Client: The target is a DUF1806 family protein from Bacillaceae: MKPIQIEKVQEILETFENKDLYFHLETTSGAYAAQDKDKLAVGAYIRNGSIKFTNVKMAGSGPFRVGFKLNEGWMYAEGLTDYQLDDGRLLMAGHDSSGRLAVAVQLSYTPFD

The starting minibinder is: GYTLEEVIRIIDRRYGEKLDWLKEALRRAVKEHPDIRLEIDEERNELTVSMPNGSELVFNLEALANMSEEGRQRIIEMLEMFVRNQ

Modelled complex:
Amino acid sequence: MKPIQIEKVQEILETFENKDLYFHLETTSGAYAAQDKDKLAVGAYIRNGSIKFTNVKMAGSGPFRVGFKLNEGWMYAEGLTDYQLDDGRLLMAGHDSSGRLAVAVQLSYTPFD
Amino acid sequence: GYTLEEVIRIIDRRYGEKLDWLKEALRRAVKEHPDIRLEIDEERNELTVSMPNGSELVFNLEALANMSEEGRQRIIEMLEMFVRNQ
Repeated sequence: MKPIQIEKVQEILETFENKDLYFHLETTSGAYAAQDKDKLAVGAYIRNGSIKFTNVKMAGSGPFRVGFKLNEGWMYAEGLTDYQLDDGRLLMAGHDSSGRLAVAVQLSYTPFD
Repeated sequence: GYTLEEVIRIIDRRYGEKLDWLKEALRRAVKEHPDIRLEIDEERNELTVSMPNGSELVFNLEALANMSEEGRQRIIEMLEMFVRNQ
């Protein structure tokens, strides 16, 4: 995976606009649990999801936030630091200070296994 | 599958008021989208919300019970986005 370069990743994200995509989203116990900074747990995840967005915006200077404009609102992911683009799949991820996965977003033209 | 009332009773027994926000969000989701299916795995403390198209949203109830207010709002938005767009 590579560090997010906001202009590069924004361009990549825009190529996915208005496409019927498969979608995964994983997040920990919300934005950074103040009660236990050293422990993060996956609070929720979507698998075999579908998404089609008309607009996308990445913002920040590290860690980054992405917003996807959907027919009925926005989907967000925060805490993103790294990306990888392989075979028409985009992975964006962020890790905690211990190197454990804290957030992940995947977009794909084909179903996930 | 489980009915909404069965899921609420299980959550209430284990977590009580800590997950009132989730119970209310689930009530709204089921009311707006009666085709969703609910499953709960009591050993893993997981609640699964499934749409007819095969999409699944899985919650770790222990993690949710310990979330900050900001985290709760993110999860509520995630559930709402999921059921409206799947």

Where does it sit?

Consultant: Its third strand pairs with the target strand around Gly43 to Arg47. Its fourth helix lies across neighboring target residues, including Leu25, Ile46, Leu70 and Met75. All the structures, and every gain, loss or tie, are computational estimates rather than measurements.

Client: Consider Ser68Asn, at a binder loop position with no steady target contact. Does it raise, lower or preserve binding?

Consultant: Preserves it, by prediction. Asparagine only grazes target Ala33 and Ala34, so the starting design remains the incumbent.

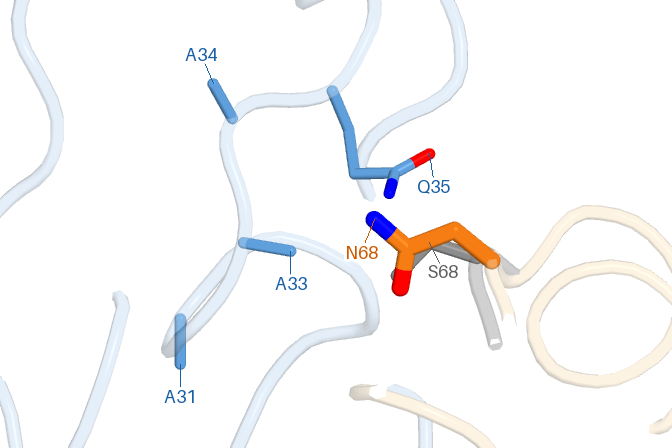
Ser68Asn near target Ala33 and Ala34, with the old side chain gray, the new one orange and target residues blue. Here and below, any dashes link polar atoms that lie close in one sampled model; the text goes by what most predictions agree on, which may be fewer bonds.

Client: Arg84, in the fourth helix, rests against target Glu72. Arg84Met would impair recognition. True?

Consultant: Not true; predicted recognition stays steady. Methionine rests there too, so the positive charge seems dispensable. We keep arginine.

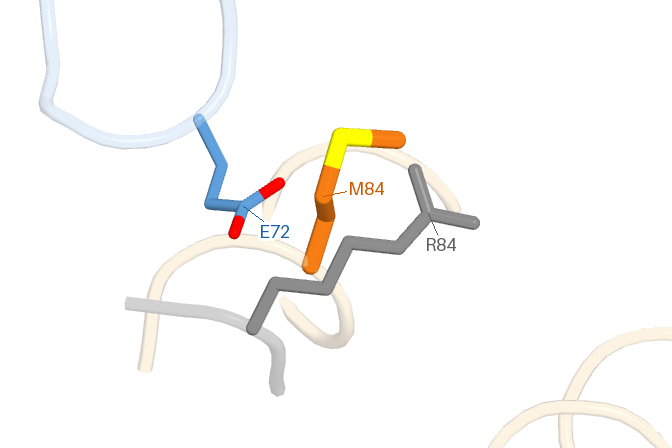
Arg84Met beside target Glu72.

Client: Ile75, in that helix, just brushes target Thr27 and Ala44. If we make Ile75Gln, do we lose affinity?

Consultant: Yes, predicted affinity falls. Glutamine brushes those and target Gly43, but binder Met78 loses contact with target Tyr45. A polar group may disturb the local packing.

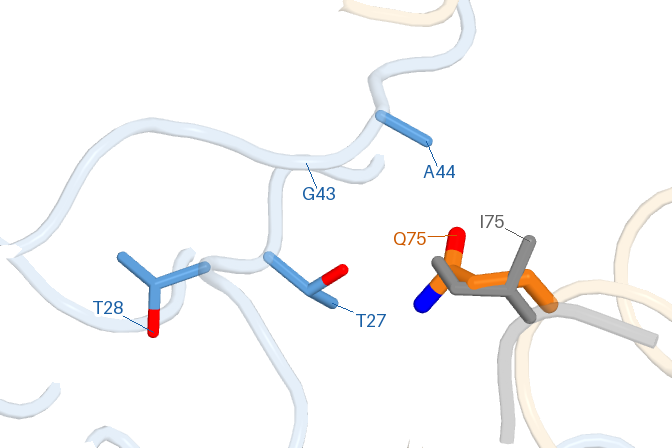
Ile75Gln near target Thr27, Gly43 and Ala44.

Client: Glu56, on the pairing strand, meets target Arg47 through a backbone hydrogen bond, packing and a salt bridge. True or false: Glu56Gln costs binding.

Consultant: False; modelled binding is retained. Only the backbone bond survives, suggesting the salt bridge adds little. The incumbent stands.

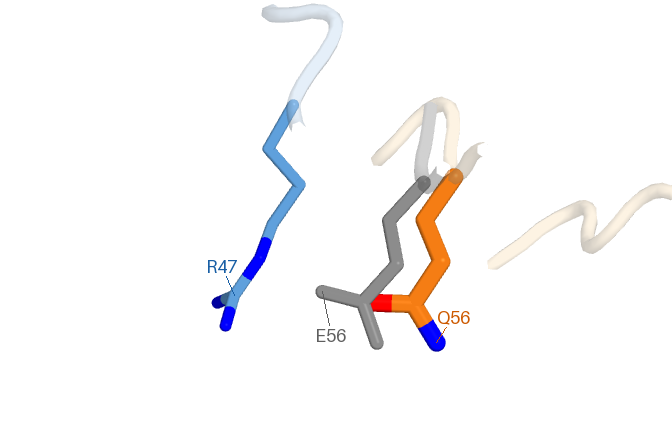
Glu56Gln beside target Arg47.

Client: Further along, Asn60 lies against target Gly43, their backbones hydrogen-bonded. Would Asn60His bind weaker than the incumbent, or stronger?

Consultant: Probably neither; they are predicted roughly equal. Histidine keeps those contacts and reaches target Val42 and Tyr45. Elsewhere, binder Arg74 meets target Tyr32, and binder Asn85 bonds to target Glu72's backbone. Extra contacts need not help, and asparagine stays.

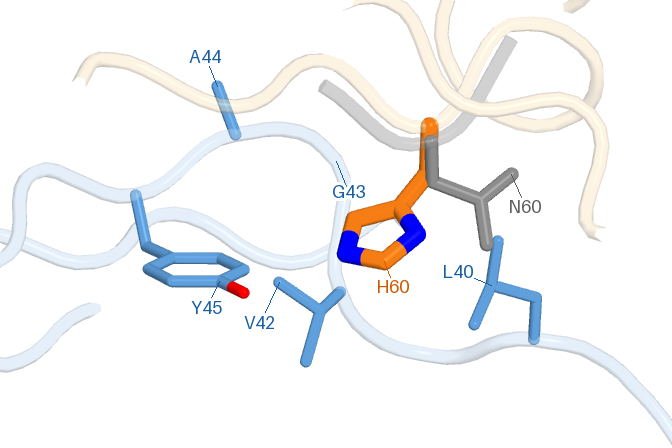
Asn60His with target Val42, Gly43 and Tyr45.

Client: Consider Leu57Arg, where the strand's leucine presses on target Ile46. What happens to binding?

Consultant: Predicted binding drops sharply, and no reliable bound arrangement emerges. A long, charged side chain probably cannot settle against that hydrophobic surface.

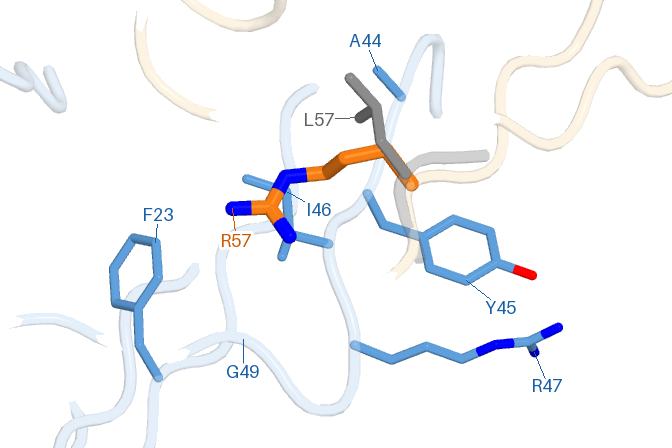
Leu57Arg laid onto the earlier design's pose, near target Phe23, Tyr45 and Ile46.

Client: Gly54, early in the strand, hardly reaches target Asn48. Gly54Asp would impair recognition. True?

Consultant: Not true; computed recognition holds. Aspartate is similarly peripheral, though binder Asn85 again bonds to target Glu72's backbone. We keep glycine.

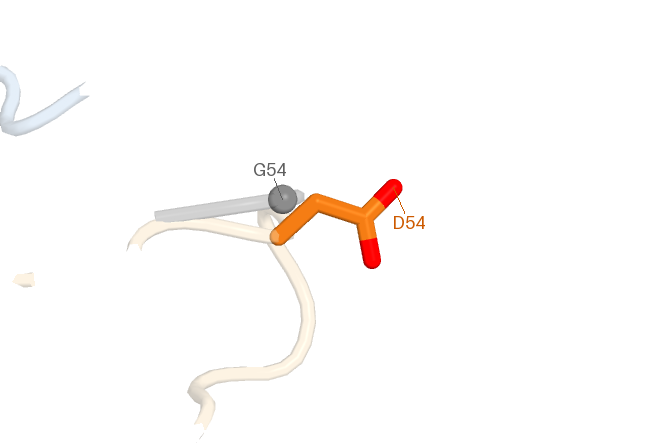
Gly54Asp, with no target residue close enough to be drawn.

Client: Next door, Ser55 hydrogen-bonds to the backbone of target Asn48. With Ser55Trp, do we lose affinity?

Consultant: Yes, predicted affinity falls steeply. Tryptophan contacts target Phe23, Ile46, Gly49, Ser50 and Ile51, and bonds to Ser50's backbone, while binder Gln86 loses its own bond there. The bulky ring may crowd the end of the binder's helix.

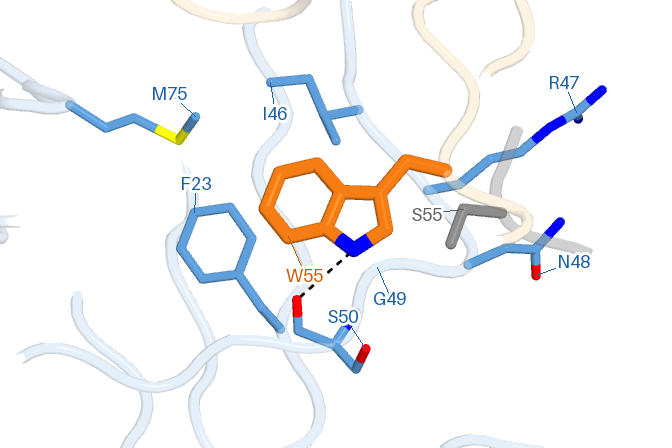
Ser55Trp among target Phe23, Ile46, Gly49 and Ser50.

Client: Asn85, near that helix end, leans on target Leu70. True or false: Asn85Leu costs binding.

Consultant: True, much of the predicted binding is lost. Leucine adds contact with target Phe23, but binder Gln86 again loses its bond to target Ser50. This spot may need a polar group despite its hydrophobic neighbors.

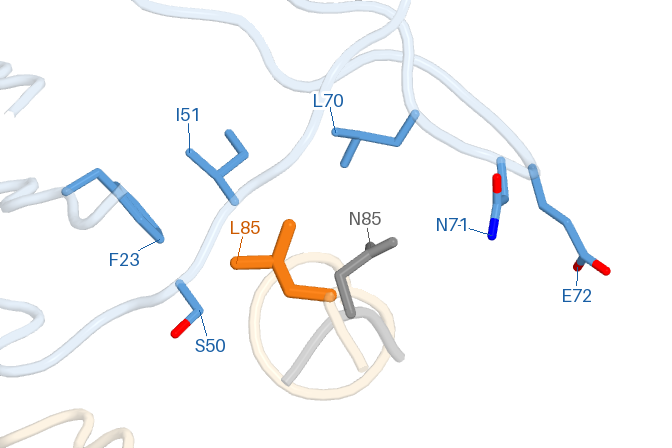
Asn85Leu with target Phe23, Ser50 and Leu70.

Client: Back to Ile75 and its light touch on target Thr27 and Ala44. Would Ile75Ala bind weaker or stronger?

Consultant: Weaker, the predictions say. Alanine makes no steady contact, binder Leu64 leaves target Gly43, and binder Met78 leaves target Tyr45 and Ile46. Taken with the glutamine design, this suggests isoleucine's hydrophobic bulk braces its neighbors.

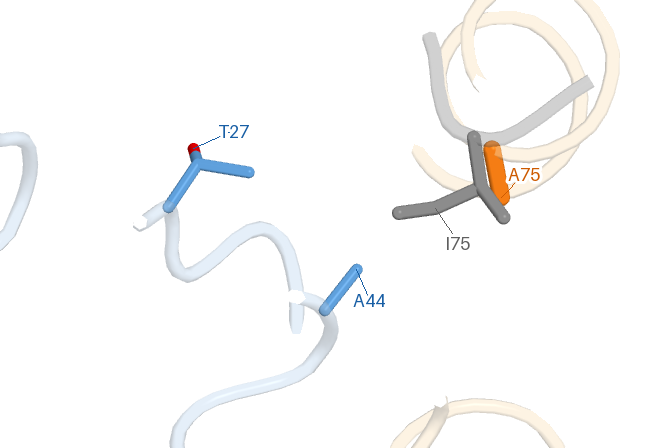
Ile75Ala near target Thr27 and Ala44.

Client: Consider Glu70Pro. This fourth-helix glutamate sits near the like charge of target Glu78. Does binding rise, fall or hold?

Consultant: It is predicted to hold. Proline removes the like-charge pairing and makes no steady contact, so any repulsion may be minor. The incumbent stays.

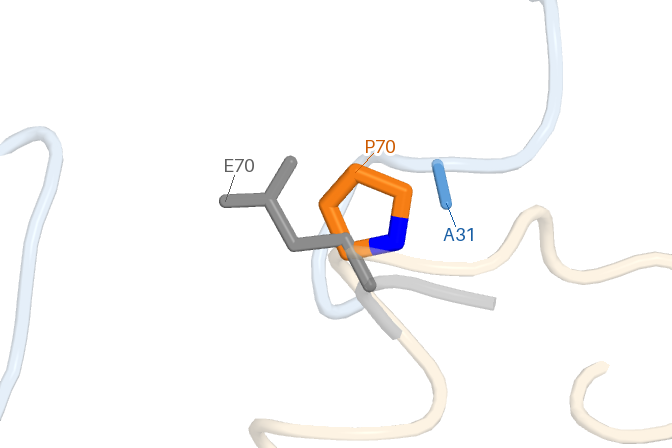
Glu70Pro near target Ala31.

Client: Returning to Asn85, against target Leu70: Asn85Ile would impair recognition. True?

Consultant: True, predicted recognition suffers, though less than with leucine. Isoleucine also touches target Phe23 and Leu70. Neither replacement can hydrogen-bond through its side chain, which may explain both losses.

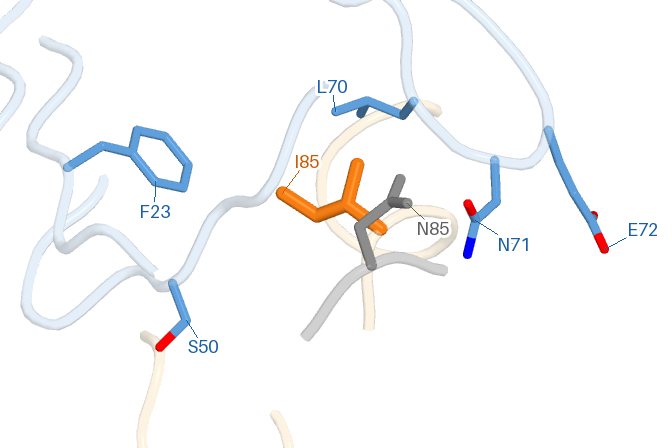
Asn85Ile with target Phe23 and Leu70.

Client: If we make Ser55Leu, replacing the serine that bonds to target Asn48's backbone, do we lose affinity?

Consultant: Yes, a great deal by prediction, and the complex cannot be modelled with confidence. As with tryptophan, the likely problem is a larger, hydrophobic side chain in a tight spot.

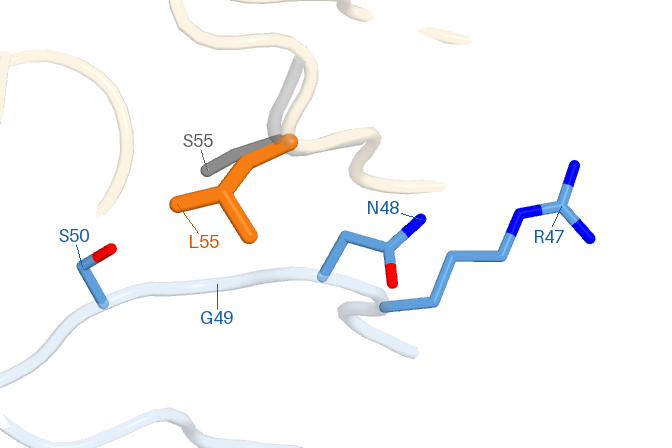
Ser55Leu laid onto the earlier design's pose, near target Asn48, Gly49 and Ser50.

Client: Glu56 still has its backbone bond, packing and salt bridge with target Arg47. True or false: Glu56Tyr costs binding.

Consultant: False; it gains predicted binding and becomes the incumbent. Tyrosine keeps the backbone bond and packs against Arg47, where an aromatic face may serve better than a charge. Binder Leu57 now reaches target Tyr45 and binder Asn85 bonds to target Glu72's backbone, although binder Ser55 loses its bond to target Asn48.

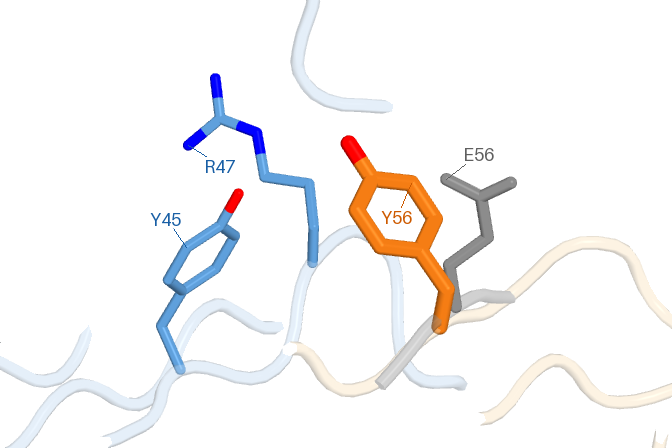
Glu56Tyr with target Tyr45 and Arg47.

Client: Val58 sits against target Tyr45 and pairs with its backbone. Would Val58Ile bind weaker than the new incumbent, or stronger?

Consultant: Much weaker, by prediction. Isoleucine makes the same contacts, so they don't explain the drop. There may be no room for the extra carbon.

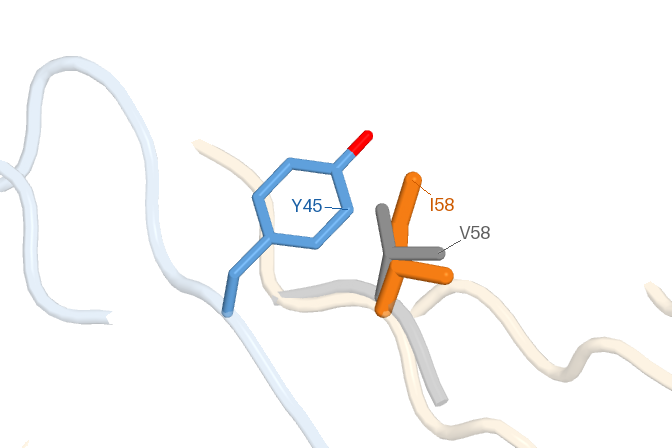
Val58Ile against target Tyr45.

Client: Consider Phe59Leu, where the strand's phenylalanine covers target Ala44. What does it do to binding?

Consultant: Preserves it, as modelled. Leucine covers Ala44 too, though binder Leu57 loses target Tyr45. A nonaromatic hydrophobe seems sufficient, but we keep phenylalanine.

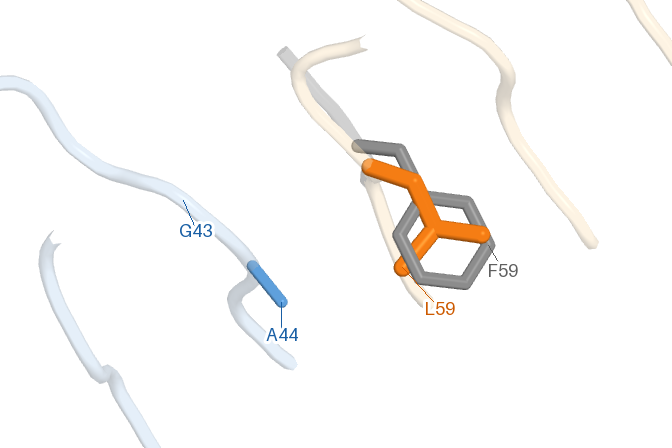
Phe59Leu near target Gly43 and Ala44.

Client: Phe82, in the fourth helix, contacts target Ile46. Phe82Tyr would impair recognition. True?

Consultant: Not true; predicted recognition improves, and this design, which retains Tyr56, becomes the incumbent. The ring still meets Ile46, while binder Leu57 loses target Tyr45. The contacts don't reveal why the hydroxyl helps.

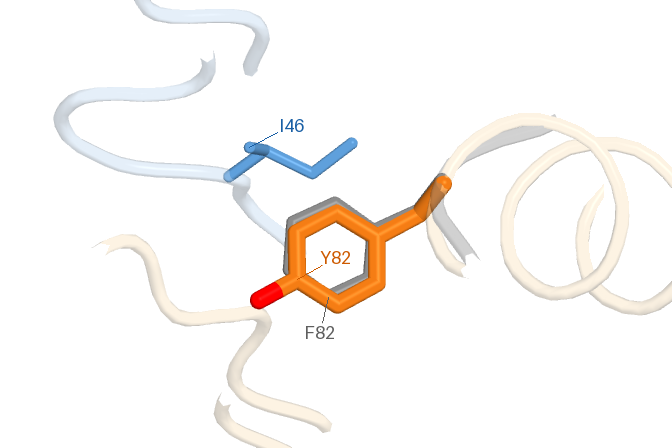
Phe82Tyr against target Ile46.

Client: Tyr56 now lies against target Tyr45 and Arg47, pairing with Arg47's backbone. If we revert it with Tyr56Glu, do we lose affinity?

Consultant: Yes, predicted affinity falls sharply. The salt bridge returns, but the Tyr45 contact goes. Binder Met81 trades target Leu70 and Met75 for Gly73, and binder Asn85 stops packing on target Glu72. The ring may help seat the whole interface.

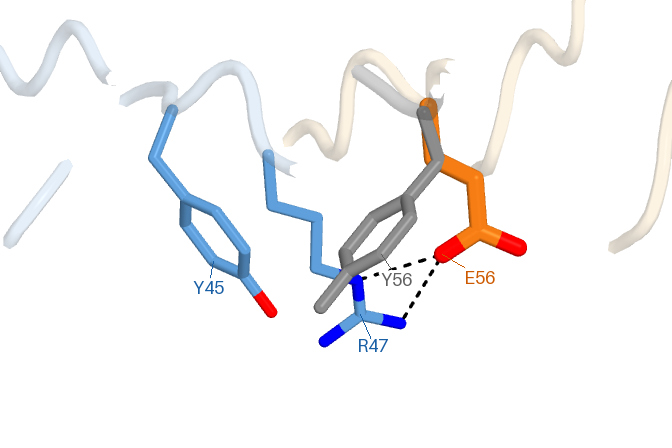
Tyr56Glu with target Tyr45 and Arg47.

Client: Tyr82 rests on target Ile46. True or false: Tyr82Leu costs binding.

Consultant: True; the predicted loss is large, with no dependable bound arrangement. Since phenylalanine and tyrosine both fit, this position probably needs a broad aromatic ring.

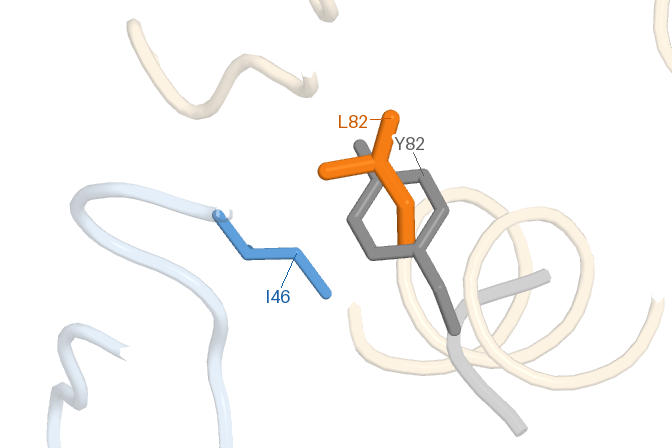
Tyr82Leu laid onto the earlier design's pose, beside target Ile46.

Client: Which design is best overall?

Consultant: The one carrying Glu56Tyr and Phe82Tyr. It is predicted to bind far better than the start, with a confidently modelled interface: GYTLEEVIRIIDRRYGEKLDWLKEALRRAVKEHPDIRLEIDEERNELTVSMPNGSYLVFNLEALANMSEEGRQRIIEMLEMYVRNQ

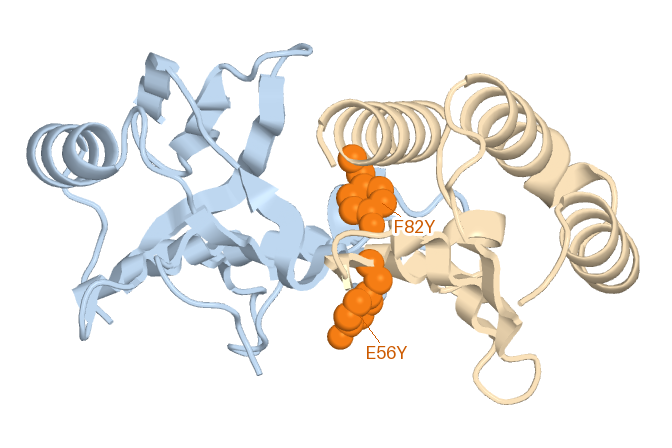
The final complex, target pale blue and binder pale orange, with the side chains that differ from the start as orange spheres.

Client: So what does this target want from a binder?

Consultant: The predictions favor a strand whose residues 56, 58 and 60 pair with the backbone of target Arg47, Tyr45 and Gly43. Along it, they favor tyrosine over glutamate at 56, leucine at 57 against target Ile46, valine at 58, and phenylalanine or leucine at 59.

In the binder's fourth helix, they favor an aromatic at 82, preferably tyrosine, and polar asparagine at 85. Isoleucine at 75 appears to support Met78, which spans target Leu25 and Ala44 to Ile46, though Met78 itself is never mutated. Binder positions 54, 60, 68, 70 and 84 tolerate the mutations tried, without gain.

The predictions argue against bulky hydrophobes at binder position 55, arginine at 57, isoleucine at 58, a small or polar residue at 75, leucine at 82, and aliphatic side chains at 85, even where a replacement touches more of the target.